# Mutating an antibody Fv against a bacterial plasmid stabilization protein

Target, a bacterial plasmid stabilization protein: MYKILIKKSAEKDIDGINEPYLSAIINDIESLKENPRNINVKKLVNKSNEYRLRVGDYRVLFFIEEEEKVIKISRVIHRKDAYK

Starting Fv, with heavy chain (HC) and light chain (LC) each numbered sequentially: VH: QVQLQESGPGLVKPSETLSLTCTVSGGDSSVSTSYWGWIRQPPGKGLEWIGSIYNGRSTYYNPSLKSRVTISVDTSKNQFSLKMNSMTAADTAVYYCARLRPYLQSELGALKSFSIDYWGQGTLVTVSS VL: QSALTQPPSVSGAPGQRVAISCTGSSANIGGGYAVHWYQQLPRTAPKLLIYGNSKRPSGVPDRFSGSQSGTSASLVITGLQPEDEADYFCQSFDSNTKTNVFGTGTKVTVL

Backbone model:
């Protein structure tokens, strides 16, 4: 299983998210421990270890450090802010 | 706002099964989109965690109760429930249903911390012959 | 017994400061798991007072503050008011039992 670490930037993003969206995001982040490359995950173009998890209208940006089995959650942003 | 209301029997005989239901109404909260929990409080005493559920998966049971407890969800009625087998006088308490809010902390990897942002009114369950 | 220990009672006069300790271990508070606090007024359900060690939900006065250090946490009430007379509970996650745990509870008496 992978270990999940939350960067301070993602912690700050999450503080601004209300229910019911927060619980869905947390649950889907937890699912990355078992499968960090599930159906809702896309690898970012031109990046070697950066990924995006889709949770409804939100995007969870993360890195995978494969040798250490660590997932680092860097951002949690609404899709309308992600495409700017 | 979100409202939680416990329902079920106020009196249970020793060795029988307690069955409580929490009806969720108001706000945006659905039983399928949030974490829900059960907590109890013996008369004049402190709070005791029972367990939680998210989208039909029970999590984080109190280990002293785990063998006797089942938590479930009914999405069609927007309800979640507690069943507790083999009741004894020590199980007499006010039972609260609750909405849980996940709390994440940076650099610790602790995704299991919850605060309780909505509580039901509580229902007294007495175990007596 | 309980993973989180609180003094059974504290008291103060109106306008004074009271502090409530919550003593845990390396398996909970000392392991980095956040502490949340609840106020339970007489004959009512508990209410969230502080979350994430020190954060106040909307509607909670700033005379309530929380902090965490090492294996312990503290809730401080400044400017104590008669309506603050209640039971106060801390709560955290315990990695040994893999469950949420509550403190033993503290009764605040306003003299």
């Amino acid at each position: 299983m992978y270990k999940i670490l939350i960067k301070k930037s993602a912690e700050k993003d999450i503080d601004g998210i209300n229910e019911p969206y927060l619980s869905a995001i947390i649950n889907d982040i937890e699912s990355l421990k078992e499968n960090p490359r599930n159906i809702n995950v896309k690898k970012l173009v031109n990046k070697s270890n950066e990924y995006r998890l889709r949770v409804g209208d939100y995007r969870v940006l993360f890195f995978i450090e494969e040798e250490e089995k660590v997932i680092k959650i860097s951002r949690v942003i609404h899709r309308k802010d992600a495409y700017k | 706002q979100v409202q939680l209301q416990e329902s079920g029997p106020g009196l249970v005989k020793p060795s029988e099964t307690l069955s409580l239901t929490c009806t969720v109404s108001g706000g945006d909260s659905s039983v399928s989109t949030s974490y829900w929990g059960w907590i109890r409080q013996p008369p004049g005493k402190g709070l005791e965690w029972i367990g939680s559920i998210y989208n039909g998966r029970s999590t984080y049971y109190n280990p002293s109760l785990k063998s006797r407890v089942t938590i479930s969800v009914d999405t069609s009625k927007n309800q979640f429930s507690l069943k507790m087998n083999s009741m004894t006088a020590a199980d007499t308490a006010v039972y609260y249903c609750a909405r849980l809010r996940p709390y994440l902390q940076s650099e610790l990897g602790a995704l299991k911390s919850f605060s309780i942002d909505y509580w039901g009114q509580g229902t007294l369950v007495t175990v007596s012959s | 017994q309980s993973a989180l220990t609180q003094p059974p009672s504290v008291s103060g006069a109106p306008g004074q400061r009271v502090a409530i300790s919550c003593t845990g271990s390396s398996a909970n508070i000392g392991g980095g798991y956040a502490v949340h606090w609840y106020q339970q007024l007489p004959r009512t359900a508990p209410k969230l007072l502080i979350y994430g060690n020190s954060k106040r939900p909307s509607g909670v006065p700033d005379r309530f503050s929380g902090s965490q250090s090492g294996t312990s946490a503290s809730l401080v009430i400044t400017g104590l008011q008669p309506e603050d007379e209640a039971d106060y509970f801390c709560q955290s996650f315990d990695s040994n039992t893999k469950t949420n745990v509550f403190g033993t509870g503290t009764k605040v008496t306003v003299l």

All structures and changes in binding were computed, and none was measured.

## Step 1: HC R101D and P102I

In CDR-H3, HC R101 hydrogen-bonded to the backbone of target I17 and lay against target L22, while HC P102 touched target I26. The R101D/P102I variant was predicted to bind far less tightly than the incumbent, here the starting design. It could not be placed reliably on the target. Either the charge reversal or the loss of proline's rigidity may have disturbed the loop.

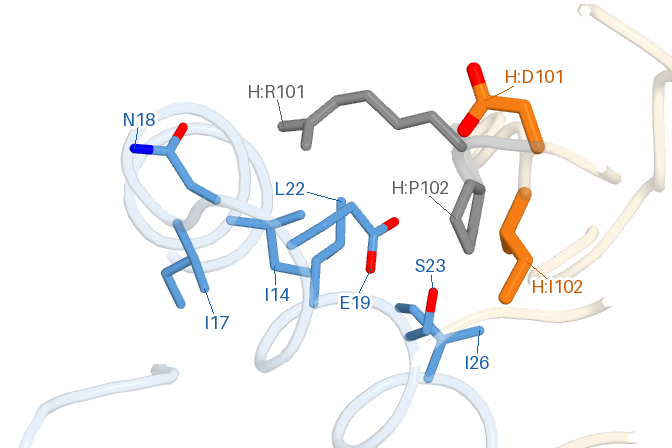
HC R101D and P102I near target I17, L22 and I26, with old side chains in gray, new ones in orange and target residues in blue. The close-ups each come from a single predicted structure, whose polar contacts are dashed; a bond that most other predictions lack is treated as absent in the text.

## Step 2: HC S34D and Y35L

In CDR-H1, HC S34 grazed target E19 and S23, and HC Y35 rested on target S23. The computed verdict on S34D with Y35L was a severely impaired binder. No dependable binding mode emerged. Repulsion between the aspartate and target E19 was one possible cause, and loss of the aromatic ring another.

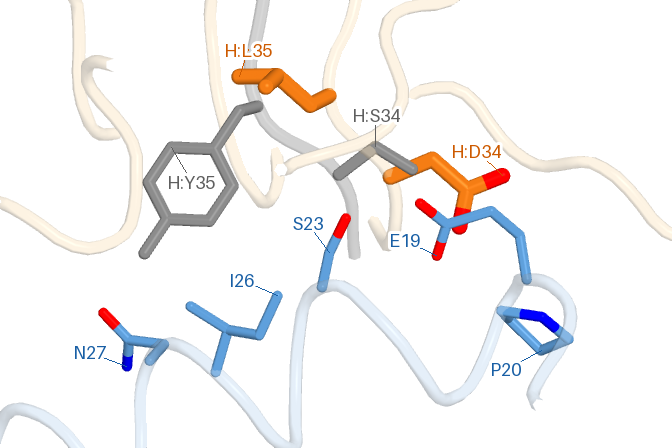
HC S34D and Y35L with target E19, P20 and S23.

## Step 3: HC R57K

HC R57, in CDR-H2, hydrogen-bonded to target N27. Predicted binding strength for R57K was level with that of the incumbent, which was retained. The lysine found no lasting partner, and HC S106 lost contact with target K7, suggesting that neither interaction had contributed much.

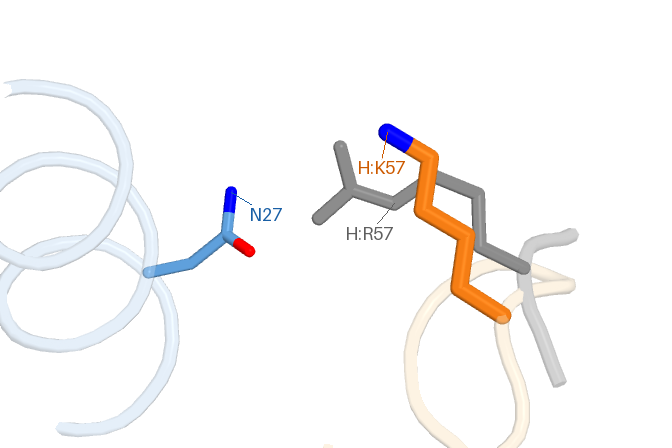
HC R57K with target N27.

## Step 4: HC L104D

HC L104, in CDR-H3, lay against target I14 and I26. Modelled binding after L104D moved sharply downward, and no credible complex formed. The likely reason was the cost of stripping water from a carboxylate among hydrophobic side chains.

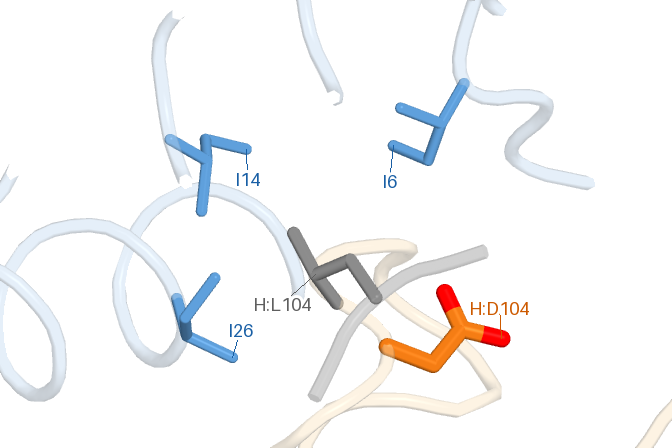
HC L104D laid onto the earlier design's pose, with target I6, I14 and I26.

## Step 5: HC R101W and P102W

Tryptophans replaced HC R101, which contacted target I17 and L22, and HC P102, which touched target I26. The variant was predicted to lose much of its affinity. Its position on the target was left uncertain. Two indole rings may have crowded the site or reshaped the loop, but their effects could not be separated.

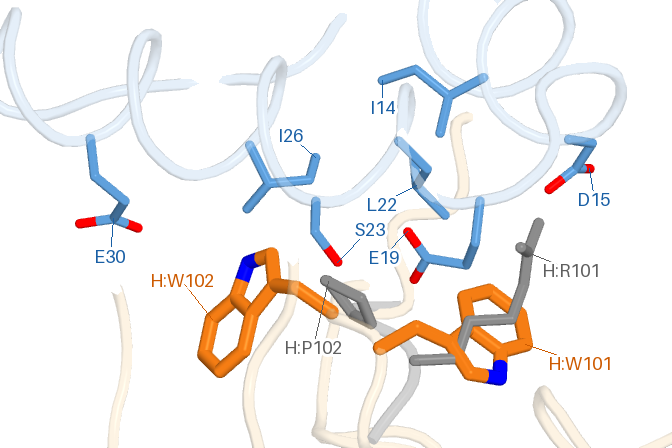
HC R101W and P102W laid onto the earlier design's pose, with target L22, S23 and I26.

## Step 6: HC S34Y and R57E

HC S34 only brushed target E19 and S23, while HC R57 hydrogen-bonded to target N27. With S34Y and R57E in place, the binder was predicted to outbind the incumbent by a wide margin, and both mutations were carried forward.

HC Y34 packed against target E19 and P20, whereas HC E57 made no stable contact. HC P102 gained contact with target S23, HC R101 lost its bond to target I17, and HC S106 left target K7. An aromatic ring against proline offered a plausible explanation, although the charge reversal at HC 57 could also have helped.

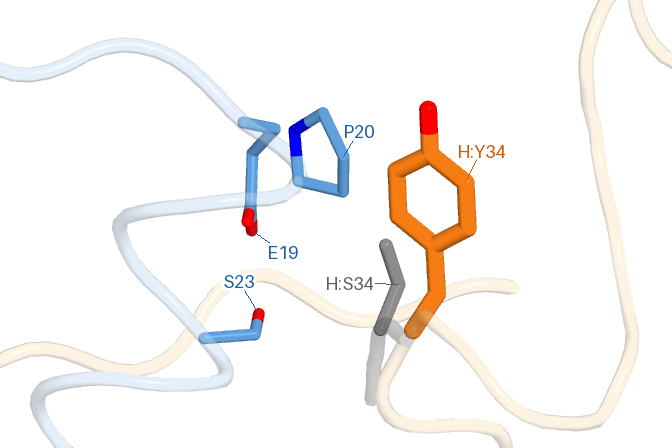
HC S34Y with target E19, P20 and S23.

## Step 7: HC T33M and L104F

HC T33 made glancing contact with target P20 and S23, and HC L104 now sat on target I6 and I26. The T33M/L104F variant was predicted to bind about as tightly as the incumbent and was not adopted. HC M33 reached target P20, and HC F104 contacted target I6, I14, I26 and I29. The hydrophobic patch apparently accommodated a phenyl ring, but the added contacts brought no net benefit.

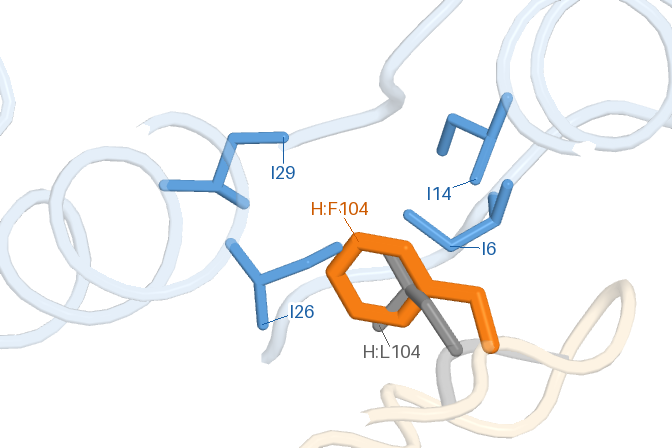
HC L104F with target I6, I14, I26 and I29.

## Step 8: HC L104S and G109R

HC L104 contacted target I6 and I26, while HC G109 scarcely reached target I4. The computed verdict on L104S with G109R was a greatly impaired binder, with no well-defined docking position. As in step 4, a polar residue probably suited the isoleucine patch poorly, though the bulky, positive arginine may have shared the blame.

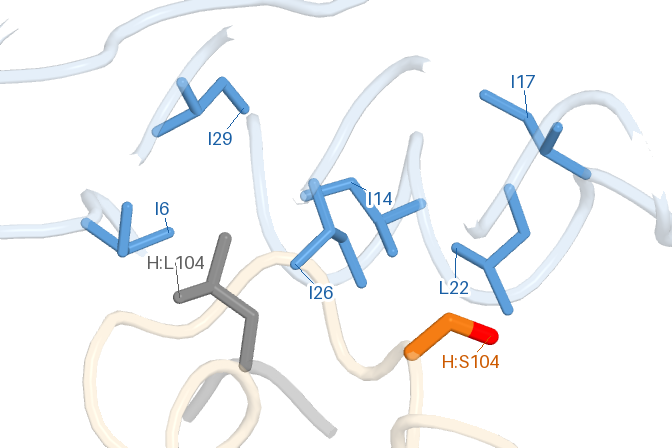
HC L104S laid onto the earlier design's pose, with target I6, I14, I26 and I29.

## Step 9: HC G109E and K112V

HC G109 grazed target I4. HC K112, which had been near target K33 in the starting design, had no persistent contact. Predicted binding strength with G109E and K112V was higher, and this variant became the incumbent.

HC E109 lay against target K3, and HC V112 against target I26 and E30, while HC L111 left target E30. HC A110 gained packing with target I4 and I6 and a backbone-to-backbone hydrogen bond with that I4. A less positive loop may have settled more readily along this lysine-flanked strand, with valine adding nonpolar contact. Neither mutation was tested alone.

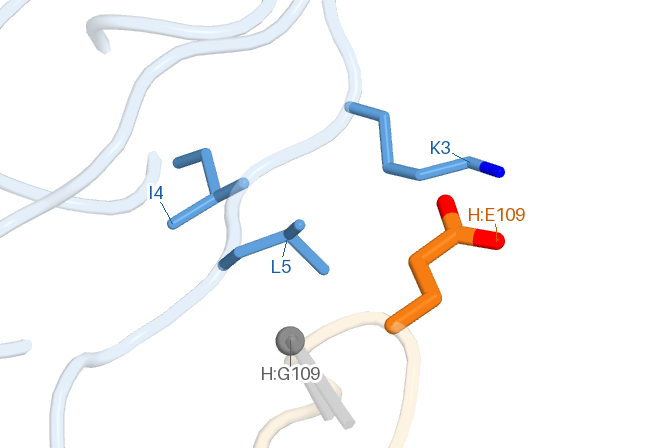
HC G109E with target K3, I4 and L5.

## Step 10: HC Y54W and R101G

HC Y54, in CDR-H2, covered target S23 and N27, and HC R101 leaned on target L22. Modelled binding after Y54W and R101G moved steeply downward.

The binder shifted, leaving HC W54 just within reach of target E30 and HC G101 without a partner. CDR-H1 gained contacts with target S23, I26 and N27, but HC P102 lost target S23, and HC V112 lost target I26 and E30. The larger ring or a more flexible CDR-H3 may have displaced the interface.

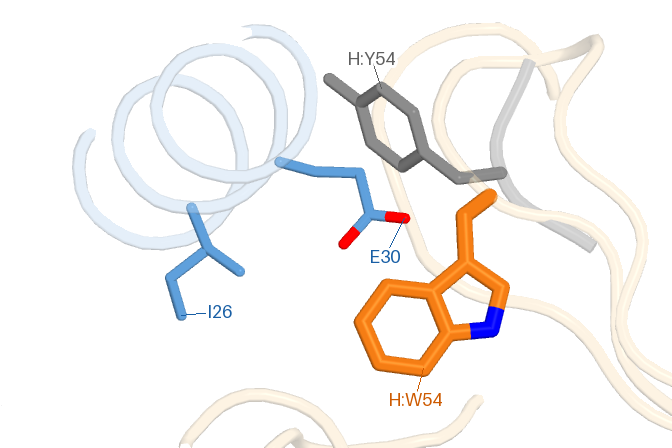
HC Y54W with target I26 and E30, the old binder laid onto the new pose.

## Step 11: LC A34S

LC A34, in CDR-L1, had no sustained contact with the target. The A34S variant was predicted to gain affinity and became the incumbent. The serine made no sustained contact either, but HC E107 formed a salt bridge with target K8. An indirect effect on CDR-H3 was possible, though the serine's own contacts did not explain the gain.

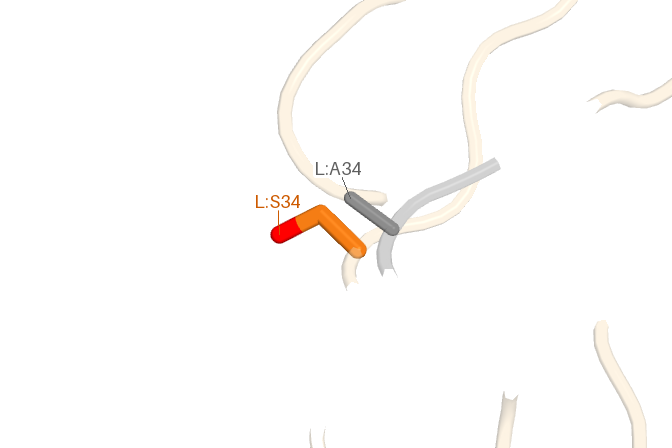
LC A34S, with no target residue close enough to be drawn.

## Step 12: HC L104A

HC L104 was now nestled against target I6, I26 and I29. With L104A in place, the binder was predicted to underperform the incumbent.

The alanine only skimmed target I6, E11, I14 and I26. HC Y35 gained packing with target N27, but HC E107, E109 and A110 lost contacts with target K8, K3 and L5, respectively. This single mutation suggested that the patch needed side-chain volume as well as hydrophobicity.

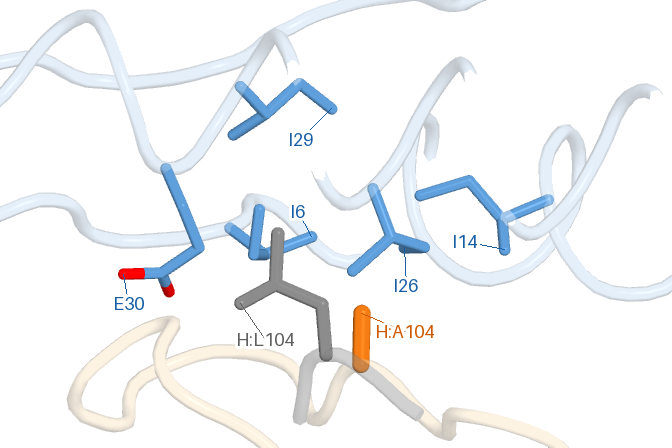
HC L104A with target I6, I14, I26 and I29.

## Step 13: HC Y54T and L104W

HC Y54 rested on target S23 and N27, and HC L104 on target I6, I26 and I29. The Y54T/L104W variant was predicted to bind far less tightly than the incumbent.

HC T54 hardly reached target N27, although HC Y35 gained a hydrogen bond there. HC W104 kept the leucine's partners and added target I4 and E30, while HC P102, E107 and A110 lost target S23, K8 and L5, respectively. Lost tyrosine packing, an oversized indole or both could have been responsible.

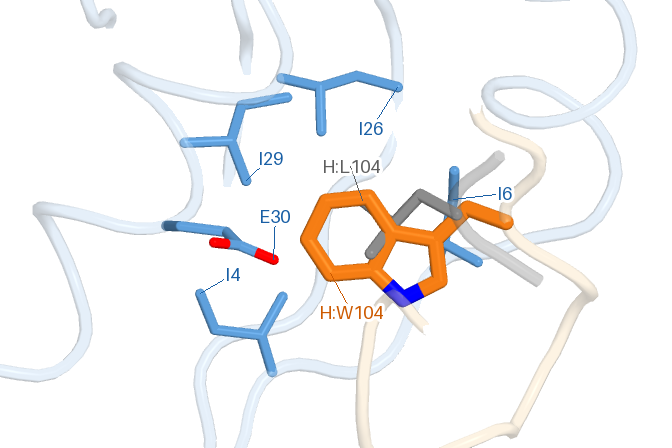
HC L104W with target I4, I6, I26, I29 and E30.

## Step 14: HC A110I

HC A110 shared a backbone hydrogen bond with target I4 and fitted against target I4, L5 and I6. The computed verdict on A110I was an impaired binder. The isoleucine gave up these contacts and merely brushed target K33. HC S106 gained a hydrogen bond to the backbone of target I6, and the salt bridge to target K8 disappeared. The branched side chain was probably too large to lie along the strand.

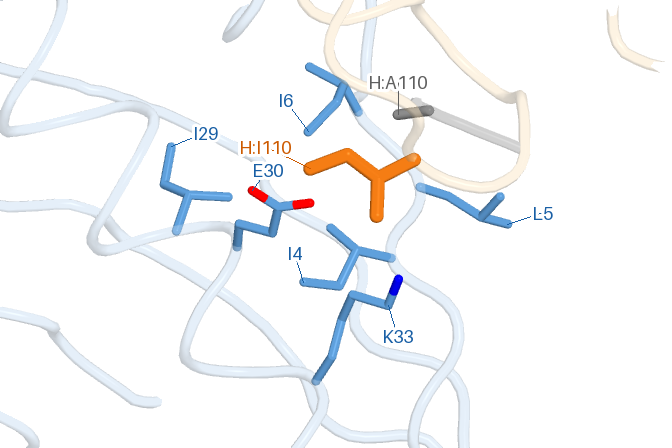
HC A110I with target I4, L5, I6 and K33.

## Step 15: HC S58K and A110G

HC S58, in CDR-H2, hydrogen-bonded to target N27, and HC A110 held the target strand from I4 to I6. Predicted binding strength with S58K and A110G was lower than for the incumbent.

HC K58 hydrogen-bonded to target N27 and S31, but HC G110 left the strand and only grazed target E30 and K33. HC P102 lost target L22, and HC E107 lost target K8. Together with step 14, this suggested that alanine supplied useful packing without crowding, although the lysine's effect was not isolated.

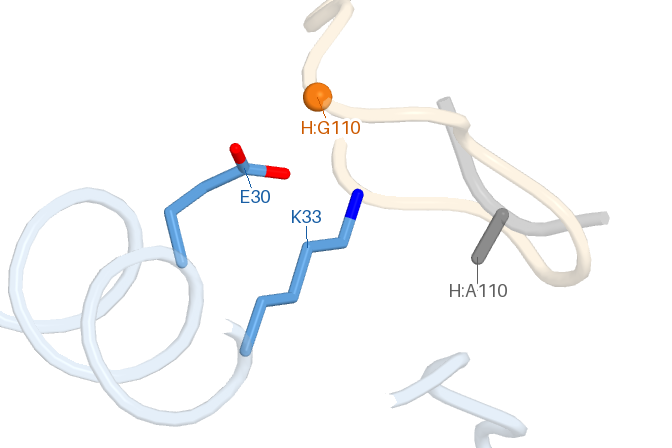
HC A110G with target E30 and K33, the old binder laid onto the new pose.

## Step 16: HC Y60I and L108A

HC Y60 hydrogen-bonded to target E30, and HC L108 lightly touched target K3 and L5. The Y60I/L108A variant was predicted to keep its affinity, and the incumbent stayed. HC I60 had no regular partner, while HC A108 retained the light contacts, so both positions seemed peripheral. The salt bridge to target K8 also vanished, casting doubt on it as the source of the gain in step 11.

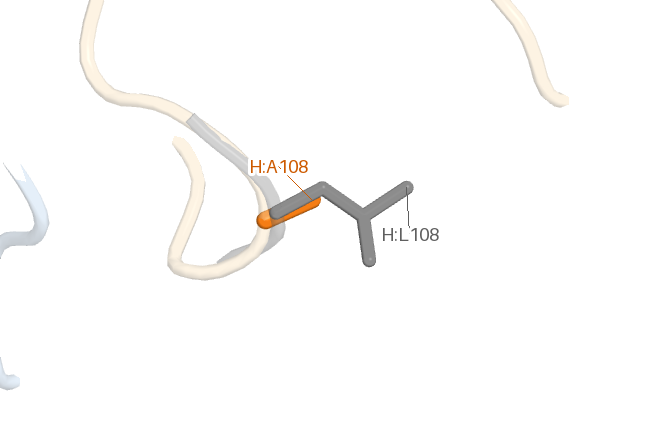
HC L108A, with no target residue close enough to be drawn.

## Final design: HC S34Y, R57E, G109E and K112V with LC A34S

The best design was the incumbent from step 11, predicted to bind far more tightly than the starting Fv.

Final sequence: VH: QVQLQESGPGLVKPSETLSLTCTVSGGDSSVSTYYWGWIRQPPGKGLEWIGSIYNGESTYYNPSLKSRVTISVDTSKNQFSLKMNSMTAADTAVYYCARLRPYLQSELEALVSFSIDYWGQGTLVTVSS VL: QSALTQPPSVSGAPGQRVAISCTGSSANIGGGYSVHWYQQLPRTAPKLLIYGNSKRPSGVPDRFSGSQSGTSASLVITGLQPEDEADYFCQSFDSNTKTNVFGTGTKVTVL

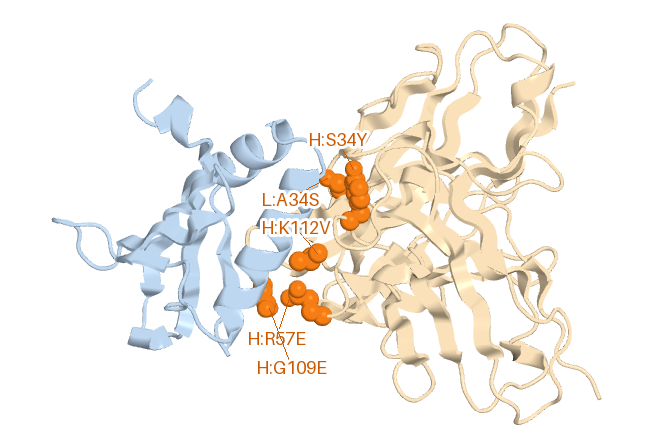
The whole final complex, with the target in pale blue, the binder in pale orange and side chains that differ from the start as orange spheres.

## What the predictions favored

The predictions favored a CDR-H3 that covered the target's isoleucine patch and paired with the adjoining strand. HC 104 needed a sizeable hydrophobic residue against target I6, I26 and I29: leucine served, and phenylalanine appeared tolerated. Alanine at HC 110 suited backbone pairing with target I4, which arose when glutamate at HC 109 and valine at HC 112 were introduced together.

Along target residues E19 to N27, the preferred design placed tyrosines at HC 34, 35 and 54 and kept HC R101 and P102. It also carried HC E57 and LC S34, neither in steady contact, and retained a salt bridge from LC K55 to target D15 that was never tested. Side-chain hydrogen bonds from HC 57 and 60 appeared dispensable.

The predictions argued against small or polar residues at HC 104 and a bulky one at HC 110. On the weaker evidence of paired mutations, they also disfavored tryptophan at HC 104, glycine at HC 110 and replacement of HC Y35, Y54, R101 or P102. Extra contacts alone did not ensure tighter predicted binding.